# Nanobody variants against human COQ4

The surface covered by this nanobody was a patch of helices and adjoining loops on human COQ4, a mitochondrial protein involved in ubiquinone biosynthesis. The patch held a mix of charged, polar and hydrophobic residues. However plausible, the structures and binding effects described here were all computed, and none was measured.

Target sequence: SDGAGPLYSHHLPTSPLQKGLLAAGSAAMALYNPYRHDMVAVLGETTGHRTLKVLRDQMRRDPEGAQILQERPRISTSTLDLGKLQSLPEGSLGREYLRFLDVNRVSPDTRAPTRFVDDEELAYVIQRYREVHDMLHTLLGMPTNILGEIVVKWFEAVQTGLPMCILGAFFGPIRLGAQSLQVLVSELIPWAVQNGRRAPCVLNLYYERRWEQSLRALREELGITAPPMHVQGLA

Starting nanobody (VHH, 121 residues): EVQLVESGGGLVQAGGSLRLSCAASGFTFSSYDMAWYRQAPGKQRVVVASIYTGGSTKYSNSVKGRFTISRDNAKNTVYLQMNSLKPEDTAVYYCAAAVETYISGWGEDYWGQGTQVTVSS

Structure prediction before any mutation:
């Protein structure tokens, strides 16, 4: 949407100086407390412009990605048919996504709206990335504990190049105990990087049309391999 | 108790055909991806054909165009139609069932006992 009002819902126009201050402040806050997801979001929105353009351009060249950009699907409690997902066979993408939400006690509605991206299409791209992040947990078999989130951030950093993913991947491990750090460095990072390089761009997947697809079949399609261990027990 | 029972193996001349069957019990058949594997003597077990719960199929390059996997959910049975058989298809053929879940990363695999297929030249 455009016209006389903001470029999109929730848009807050900011000057280049304001963006610089928001980026520096949010980076500092996210480094001190990685659980400040609001600060990570601000960092991504104020520093991601060039990377978002690259992602958008490659989505336009992919038939499935182009369809996502045109149709602008959303993943939220208002758009998901939870009854349908529950009725799907065990091991389907939709059923396992619902299991991920239930096990980790998370909701698709926990993400803040995009505010500081000054292009409507790029604002959708970063919003889409945030909404599909939980799909990446499901695809990779990663829980939402600190170690699991870091592993997903390494995959996302390779896949997207977004500054906020790079920050999370490199600085998230500061909070880990010695055992988790050793496993992360020796086993999980190599696995995440290899899969990130091998898999096609996961933003080009129209997940809402694939709920019924076997998770095994989807992982084979993407070239995603089994993680070297179960991360759930290492928290 | 989960059981996968293969049948239909045997000795056949090169160029001939065989149809393998795998009868499944002890689990919700329609919820599992099914596959045929084979293992030649001294070699690793390798996948030959897969059929997913959604109905899509996948084949190894060595059998594409010659083998066809199918399933009958009403009979809890998966089939492998093997045409234009070659001596290099000689192996023990195994039926397998698996489901991949988020929690485990990879589901539990169930295997049959295997059925011998021998293709003479």
């Amino acid at each position: 949407s455009d016209g006389a009002g903001p470029l999109y819902s929730h848009h807050l126009p900011t000057s280049p100086l304001q963006k610089g201050l928001l980026a520096a402040g949010s980076a500092a806050m996210a480094l001190y407390n990685p659980y400040r997801h609001d600060m990570v979001a601000v960092l991504g929105e104020t520093t991601g412009h060039r990377t978002l353009k690259v992602l958008r351009d490659q989505m336009r060249r992919d038939p499935e990605g182009a369809q996502i950009l045109q149709e602008r699907p959303r993943i939220s409690t208002s758009t998901l048919d939870l009854g349908k997902l529950q009725s799907l066979p065990e091991g389907s993408l939709g059923r396992e996504y619902l299991r991920f939400l239930d096990v980790n006690r998370v909701s698709p509605d926990t993400r803040a709206p995009t505010r500081f991206v000054d292009d409507e299409e790029l604002a959708y791209v970063i919003q889409r990335y945030r909404e599909v992040h939980d799909m990446l947990h499901t695809l990779l078999g990663m829980p939402t504990n600190i170690l699991g989130e870091i592993v997903v951030k390494w995959f996302e950093a390779v896949q997207t190049g977004l500054p906020m993913c790079i920050l999370g991947a490199f600085f998230g491990p500061i909070r880990l105990g010695a055992q988790s750090l050793q496993v992360l460095v020796s086993e999980l990072i190599p696995w995440a990087v290899q899969n990130g390089r091998r898999a096609p761009c996961v933003l080009n997947l129209y997940y809402e049309r694939r709920w019924e697809q076997s998770l095994r079949a989807l992982r084979e399609e993407l070239g995603i391999t089994a993680p070297p261990m179960h991360v759930q027990g290492l928290a | 108790e989960v059981q996968l029972v293969e049948s239909g193996g045997g000795l056949v001349q090169a160029g001939g055909s065989l149809r393998l069957s795998c009868a499944a019990s002890g689990f919700t058949f329609s919820s599992y991806d099914m596959a045929w594997y084979r293992q030649a003597p001294g070699k690793q077990r390798v996948v030959v054909a897969s059929i997913y719960t959604g109905g899509s199929t996948k084949y190894s390059n060595s059998v594409k165009g010659r083998f066809t996997i199918s399933r009958d959910n009403a009979k809890n049975t998966v089939y492998l139609q093997m045409n234009s058989l070659k001596p290099e298809d000689t192996a023990v053929y195994y039926c397998a069932a698996a489901v991949e879940t988020y929690i485990s990363g990879w589901g539990e695999d169930y295997w049959g006992q295997g059925t011998q297929v021998t293709v003479s030249s």

Numbering ran sequentially along each chain, without an antibody numbering scheme. Each trial was compared with the parent sequence, meaning the best design up to that point.

## Trial 1: A35G and T53N

Binder residues A35 in CDR1 and T53 in CDR2 were mutated together. Their contacts were unknown, because the starting design could not be placed reliably on COQ4. Relative to the parent sequence, the double mutant was predicted to bind worse. Its placement was also uncertain, so neither mutation could be singled out, and both were dropped.

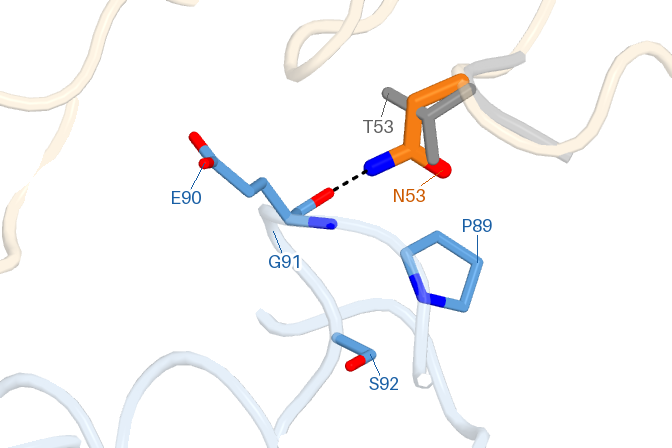
T53N, with the old binder laid onto the new pose, showing the old side chain in gray, the new one in orange and target P89, E90, G91 and S92 in blue. Here and below, any dashes link polar atoms that lie close in one sampled model; only those that persist from model to model count as bonds in the text.

## Trial 2: E100I and W106I

Isoleucine replaced both E100 and W106 in the binder's CDR3, neither of which had assignable contacts yet. The variant was expected to lose affinity for the target. It gave up a charge and a large aromatic ring at once, and no dependable structure showed which mattered. The parent sequence stayed as it was.

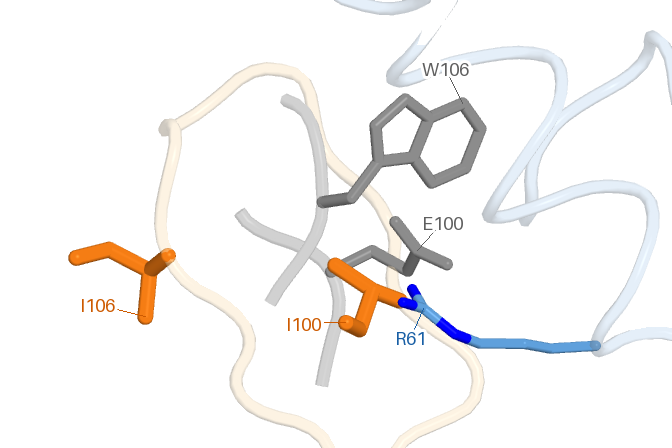
E100I and W106I, with the old binder overlaid on the new pose and target R61 drawn.

## Trial 3: A35S

Binder A35, still without known contacts, was changed alone to serine. With this mutation, the nanobody was predicted to bind far better, and A35S was carried forward. The complex now had a well-defined pose, yet S35 only grazed target R216, too little to explain the gain. The added hydroxyl may have helped settle the nanobody's own binding loops.

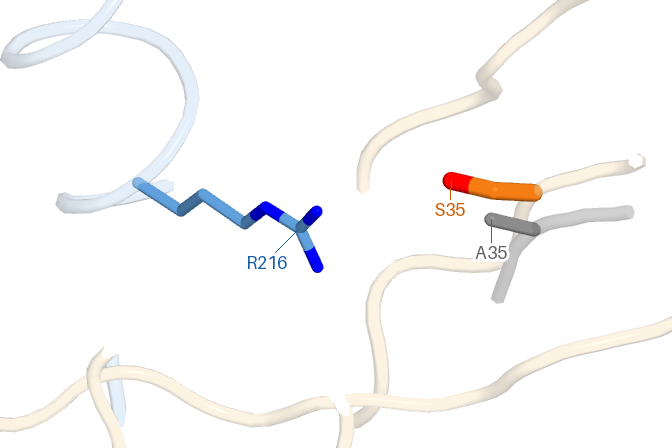
A35S, shown with target R216.

## Trial 4: W106N

In the new parent sequence, binder W106 lay against target R219 and the loop residues T225, A226 and P227. Per the model, changing it to asparagine severely impaired recognition of the target. No reliable pose remained, and the mutation was discarded. A small polar amide probably could not replace the broad face that the indole ring offered this loop.

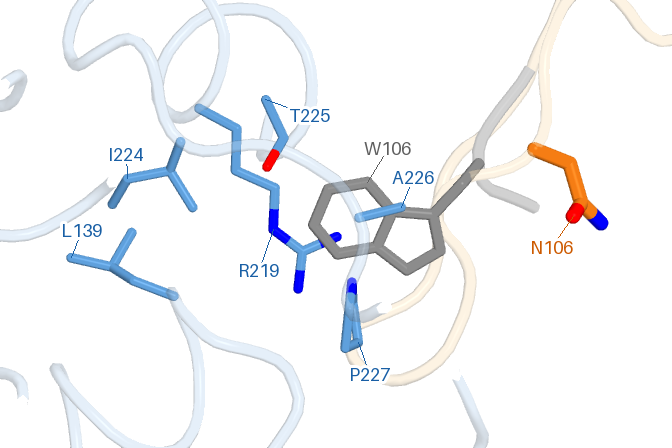
W106N, shown with target L139, R219 and I224 to P227.

## Trial 5: E100S

Binder E100 rested against target R216 and formed a salt bridge with target R219. With serine installed there, the nanobody was modelled as a far inferior binder. Its position on COQ4 became uncertain, and E100 was kept. Serine, short and neutral, presumably left the two arginines without a useful partner at this spot.

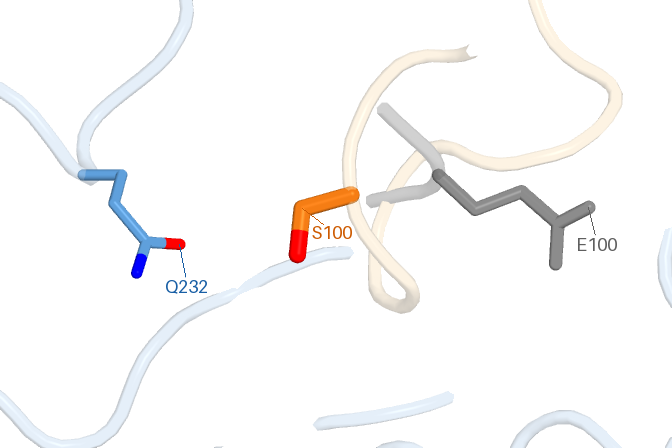
E100S, with the old binder overlaid on the new pose and target Q232 drawn.

## Trial 6: E100K

The same binder glutamate, next to target R216 and paired with R219, was changed to lysine. This change sharply decreased the computed affinity. The variant had no settled binding mode and was set aside. The likely cause was the lost salt bridge, perhaps along with repulsion between lysine and the arginines.

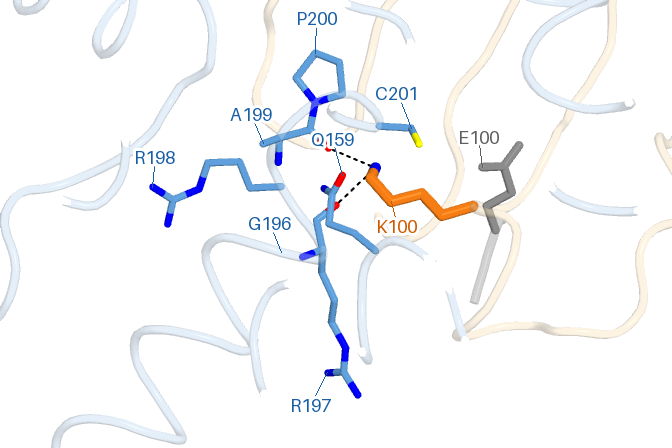
E100K, with the old binder overlaid on the new pose and target Q159 and G196 to C201 drawn.

## Trial 7: E100D

Aspartate shortened binder E100, the acid facing target R216 and R219, by one methylene. Relative to the parent sequence, E100D was predicted to bind better, and it was carried forward with A35S.

D100 touched target L215 and R216 and formed salt bridges with both R216 and R219, although the R216 bridge did not persist in later structures. Elsewhere, binder A98 met target R216, binder S104 gained a backbone hydrogen bond to target R219, and binder W106 hydrogen-bonded to the backbone of target I224. Binder V99 lost its packing against target E90. The shorter acid probably let CDR3 sit more snugly while keeping the charge that serine and lysine lacked.

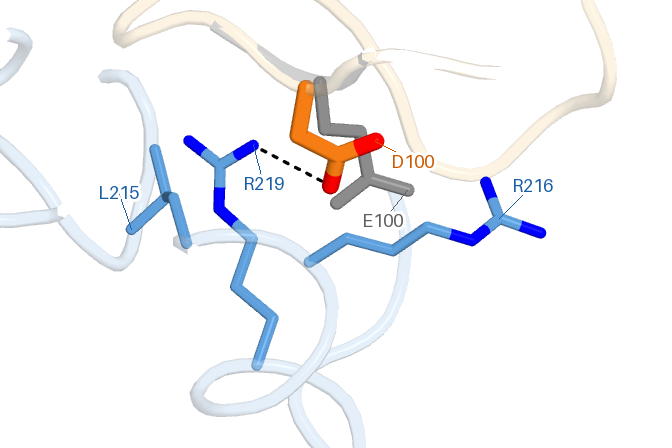
E100D, shown with target L215, R216 and R219.

## Trial 8: V99Y

Tyrosine replaced binder V99, a CDR3 residue that only brushed the target loop at E90 and G91. The variant was expected to lose much of its affinity. It could not be placed with confidence and was not kept. A rigid aromatic ring may have fitted poorly here or disturbed the shape of CDR3.

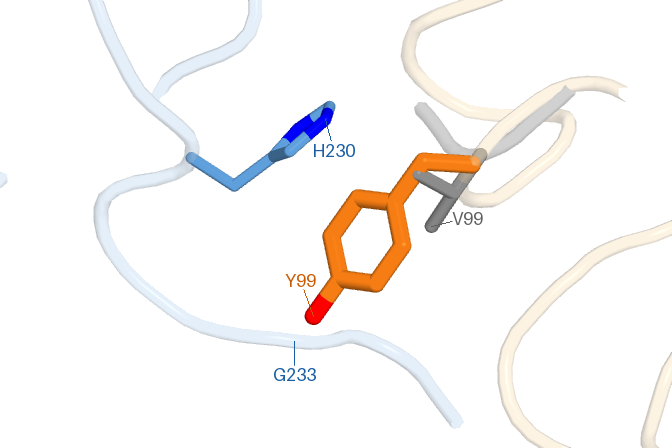
V99Y, with the old binder overlaid on the new pose and target H230 and G233 drawn.

## Trial 9: Y52N

Binder Y52 in CDR2 lay across target S214, R216, A217 and E220 and hydrogen-bonded to E220. With asparagine in its place, the nanobody was predicted to bind worse, so Y52 stayed.

N52 made no lasting contact with COQ4. Binder D33 traded its hydrogen bond to target S214 for a salt bridge with R216, but also came near the like charge of target E220. The contacts of binder A98 and S104 with the target arginines were lost. Asparagine was probably too short to cover the surface that tyrosine had reached.

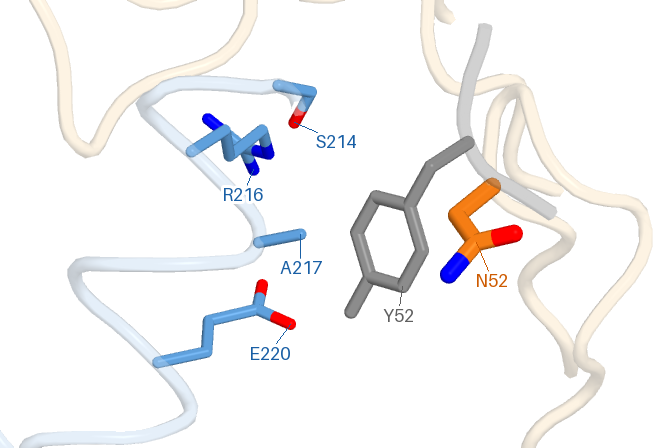
Y52N, shown with target S214, R216, A217 and E220.

## Trial 10: V99H

Binder V99, in light contact with target E90 and G91, was changed to histidine. Per the model, this greatly impaired recognition of the target. No trustworthy pose emerged, and valine was retained. Together with the tyrosine result, this suggested that rings suited the position poorly.

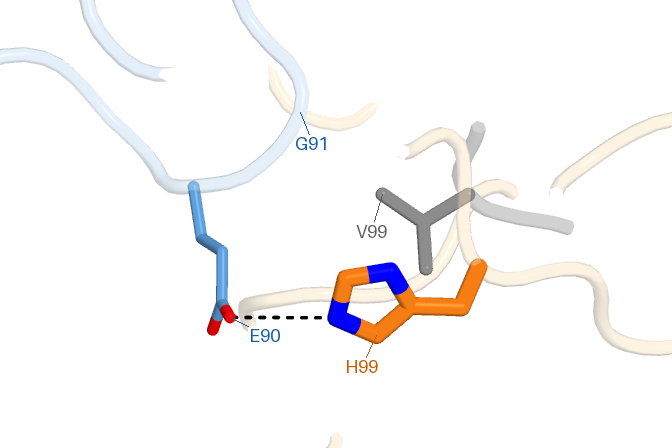
V99H, shown with target E90 and G91.

## Trial 11: V99R

Arginine replaced the same binder valine at the edge of target E90 and G91. With V99R installed, the nanobody was modelled as a slightly superior binder, and the mutation joined A35S and E100D in the parent sequence. Binder R99 packed against both loop residues and formed a salt bridge with E90. Size alone therefore seemed not to explain the ring variants: a long, flexible side chain could fit and reach the acid. The cost of stripping water from the two charges may have kept the gain small.

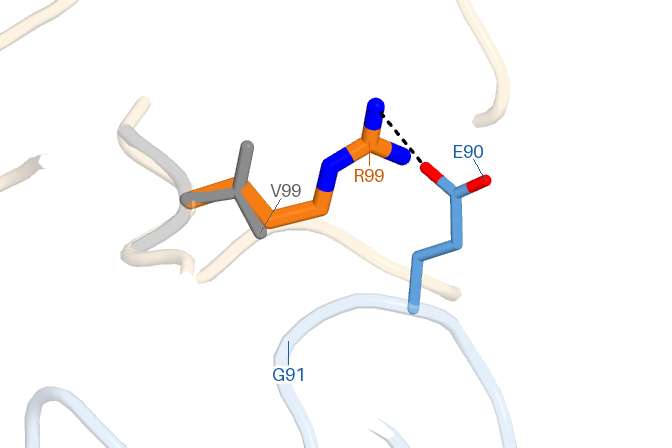
V99R, shown with target E90 and G91.

## Trial 12: Y102W

Tryptophan replaced binder Y102 in CDR3. The tyrosine nestled among target R99, F100, V103, H137, T138, G141 and M142. It hydrogen-bonded to target N104 and the backbone of M142, while its own backbone bonded to target E96 and R219. The change decreased the computed affinity by a large margin. The pose became unreliable, and Y102 was kept. The larger indole probably neither fitted this pocket nor reproduced the hydrogen bonding of the tyrosine hydroxyl.

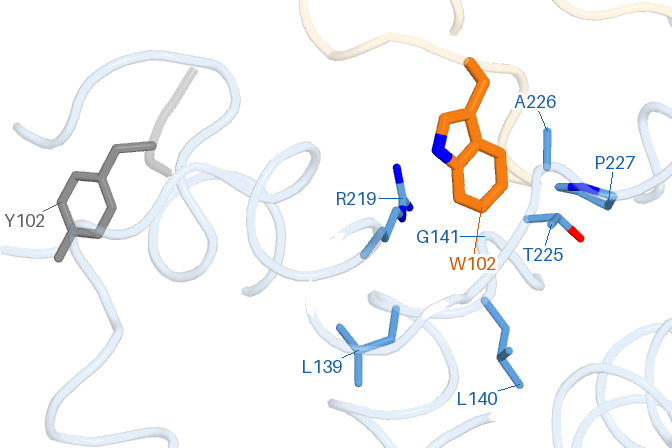
Y102W, with the old binder overlaid on the new pose and target L139 to G141, R219 and T225 to P227 drawn.

## Trial 13: D100F and T101W

Two neighbouring CDR3 residues became aromatic. Binder D100 had touched target L215 and R216 and paired with R219, while binder T101 had leaned on target E96 and made a backbone hydrogen bond to R219. Relative to the parent sequence, the double mutant was predicted to bind far worse. It had no dependable pose and was dropped. Loss of the acid was a plausible cause, given the earlier results at position 100, but its effect could not be separated from that of the added bulk.

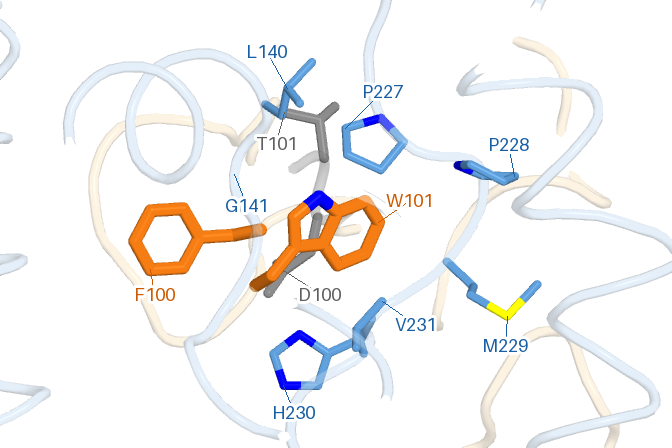
D100F and T101W, with the old binder overlaid on the new pose and target L140, G141 and P227 to V231 drawn.

## Trial 14: S35K

Lysine replaced binder S35, which by then had no consistent contact with COQ4. The variant was expected to lose affinity, and serine stayed. K35 formed a salt bridge with target E220 but lay close to the positive charge of target R216. Binder K58 lost its own bridge to E220, and the hydrogen bonds from binder S104 and W106 disappeared, although binder T101 gained contact with target R99. The new salt bridge apparently just displaced an existing one while adding repulsion.

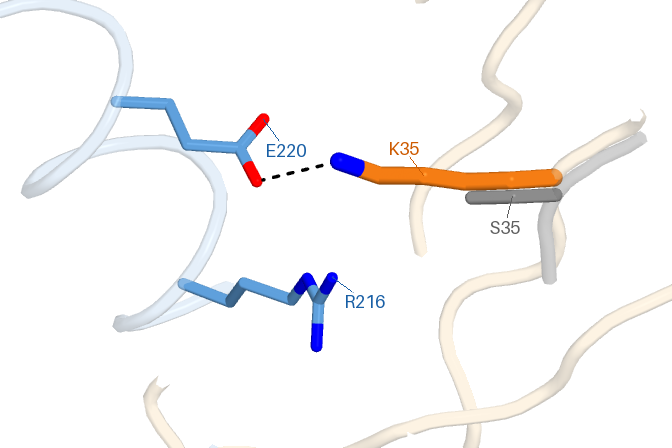
S35K, shown with target R216 and E220.

## Final design: A35S, V99R and E100D

The best design overall came from trial 11. It was predicted to bind far better than the starting nanobody, with a confidently modelled interface.

Final sequence: EVQLVESGGGLVQAGGSLRLSCAASGFTFSSYDMSWYRQAPGKQRVVVASIYTGGSTKYSNSVKGRFTISRDNAKNTVYLQMNSLKPEDTAVYYCAAARDTYISGWGEDYWGQGTQVTVSS

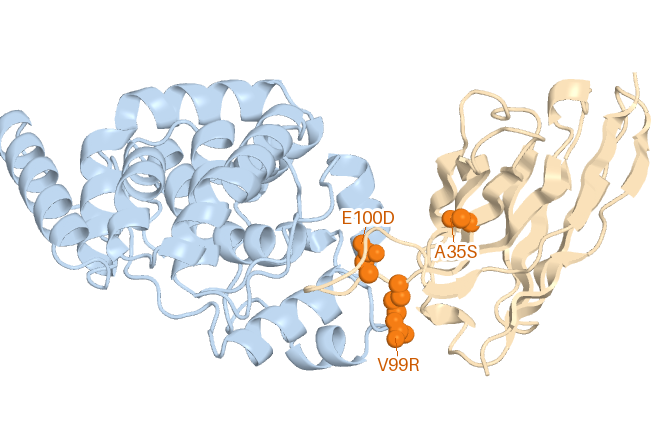
The whole final complex, with COQ4 in pale blue, the nanobody in pale orange and the side chains of A35S, V99R and E100D as orange spheres.

## What the predictions favored on COQ4

CDR3 carried most of the interface. The predictions favored tyrosine at binder position 102 for the pocket around target F100, N104 and M142, and tryptophan at 106 against the target loop from I224 to P227. They favored an acid at binder position 100, preferably aspartate, facing target R216 and R219. Binder E108 added a salt bridge with R216, and backbone hydrogen bonds from binder T101, Y102, S104 and G107 also held these arginines. Arginine at binder position 99 offered a small benefit opposite target E90.

Outside CDR3, the preferred design used binder Y52 and K58 to engage target E220, and serine at binder position 35, whose large effect the contacts did not explain. The predictions argued against shrinking binder Y52 or W106 to asparagine, enlarging Y102 to tryptophan, placing rings at 99, removing the acid at 100, and putting lysine at 35 or 100, near the target's arginines.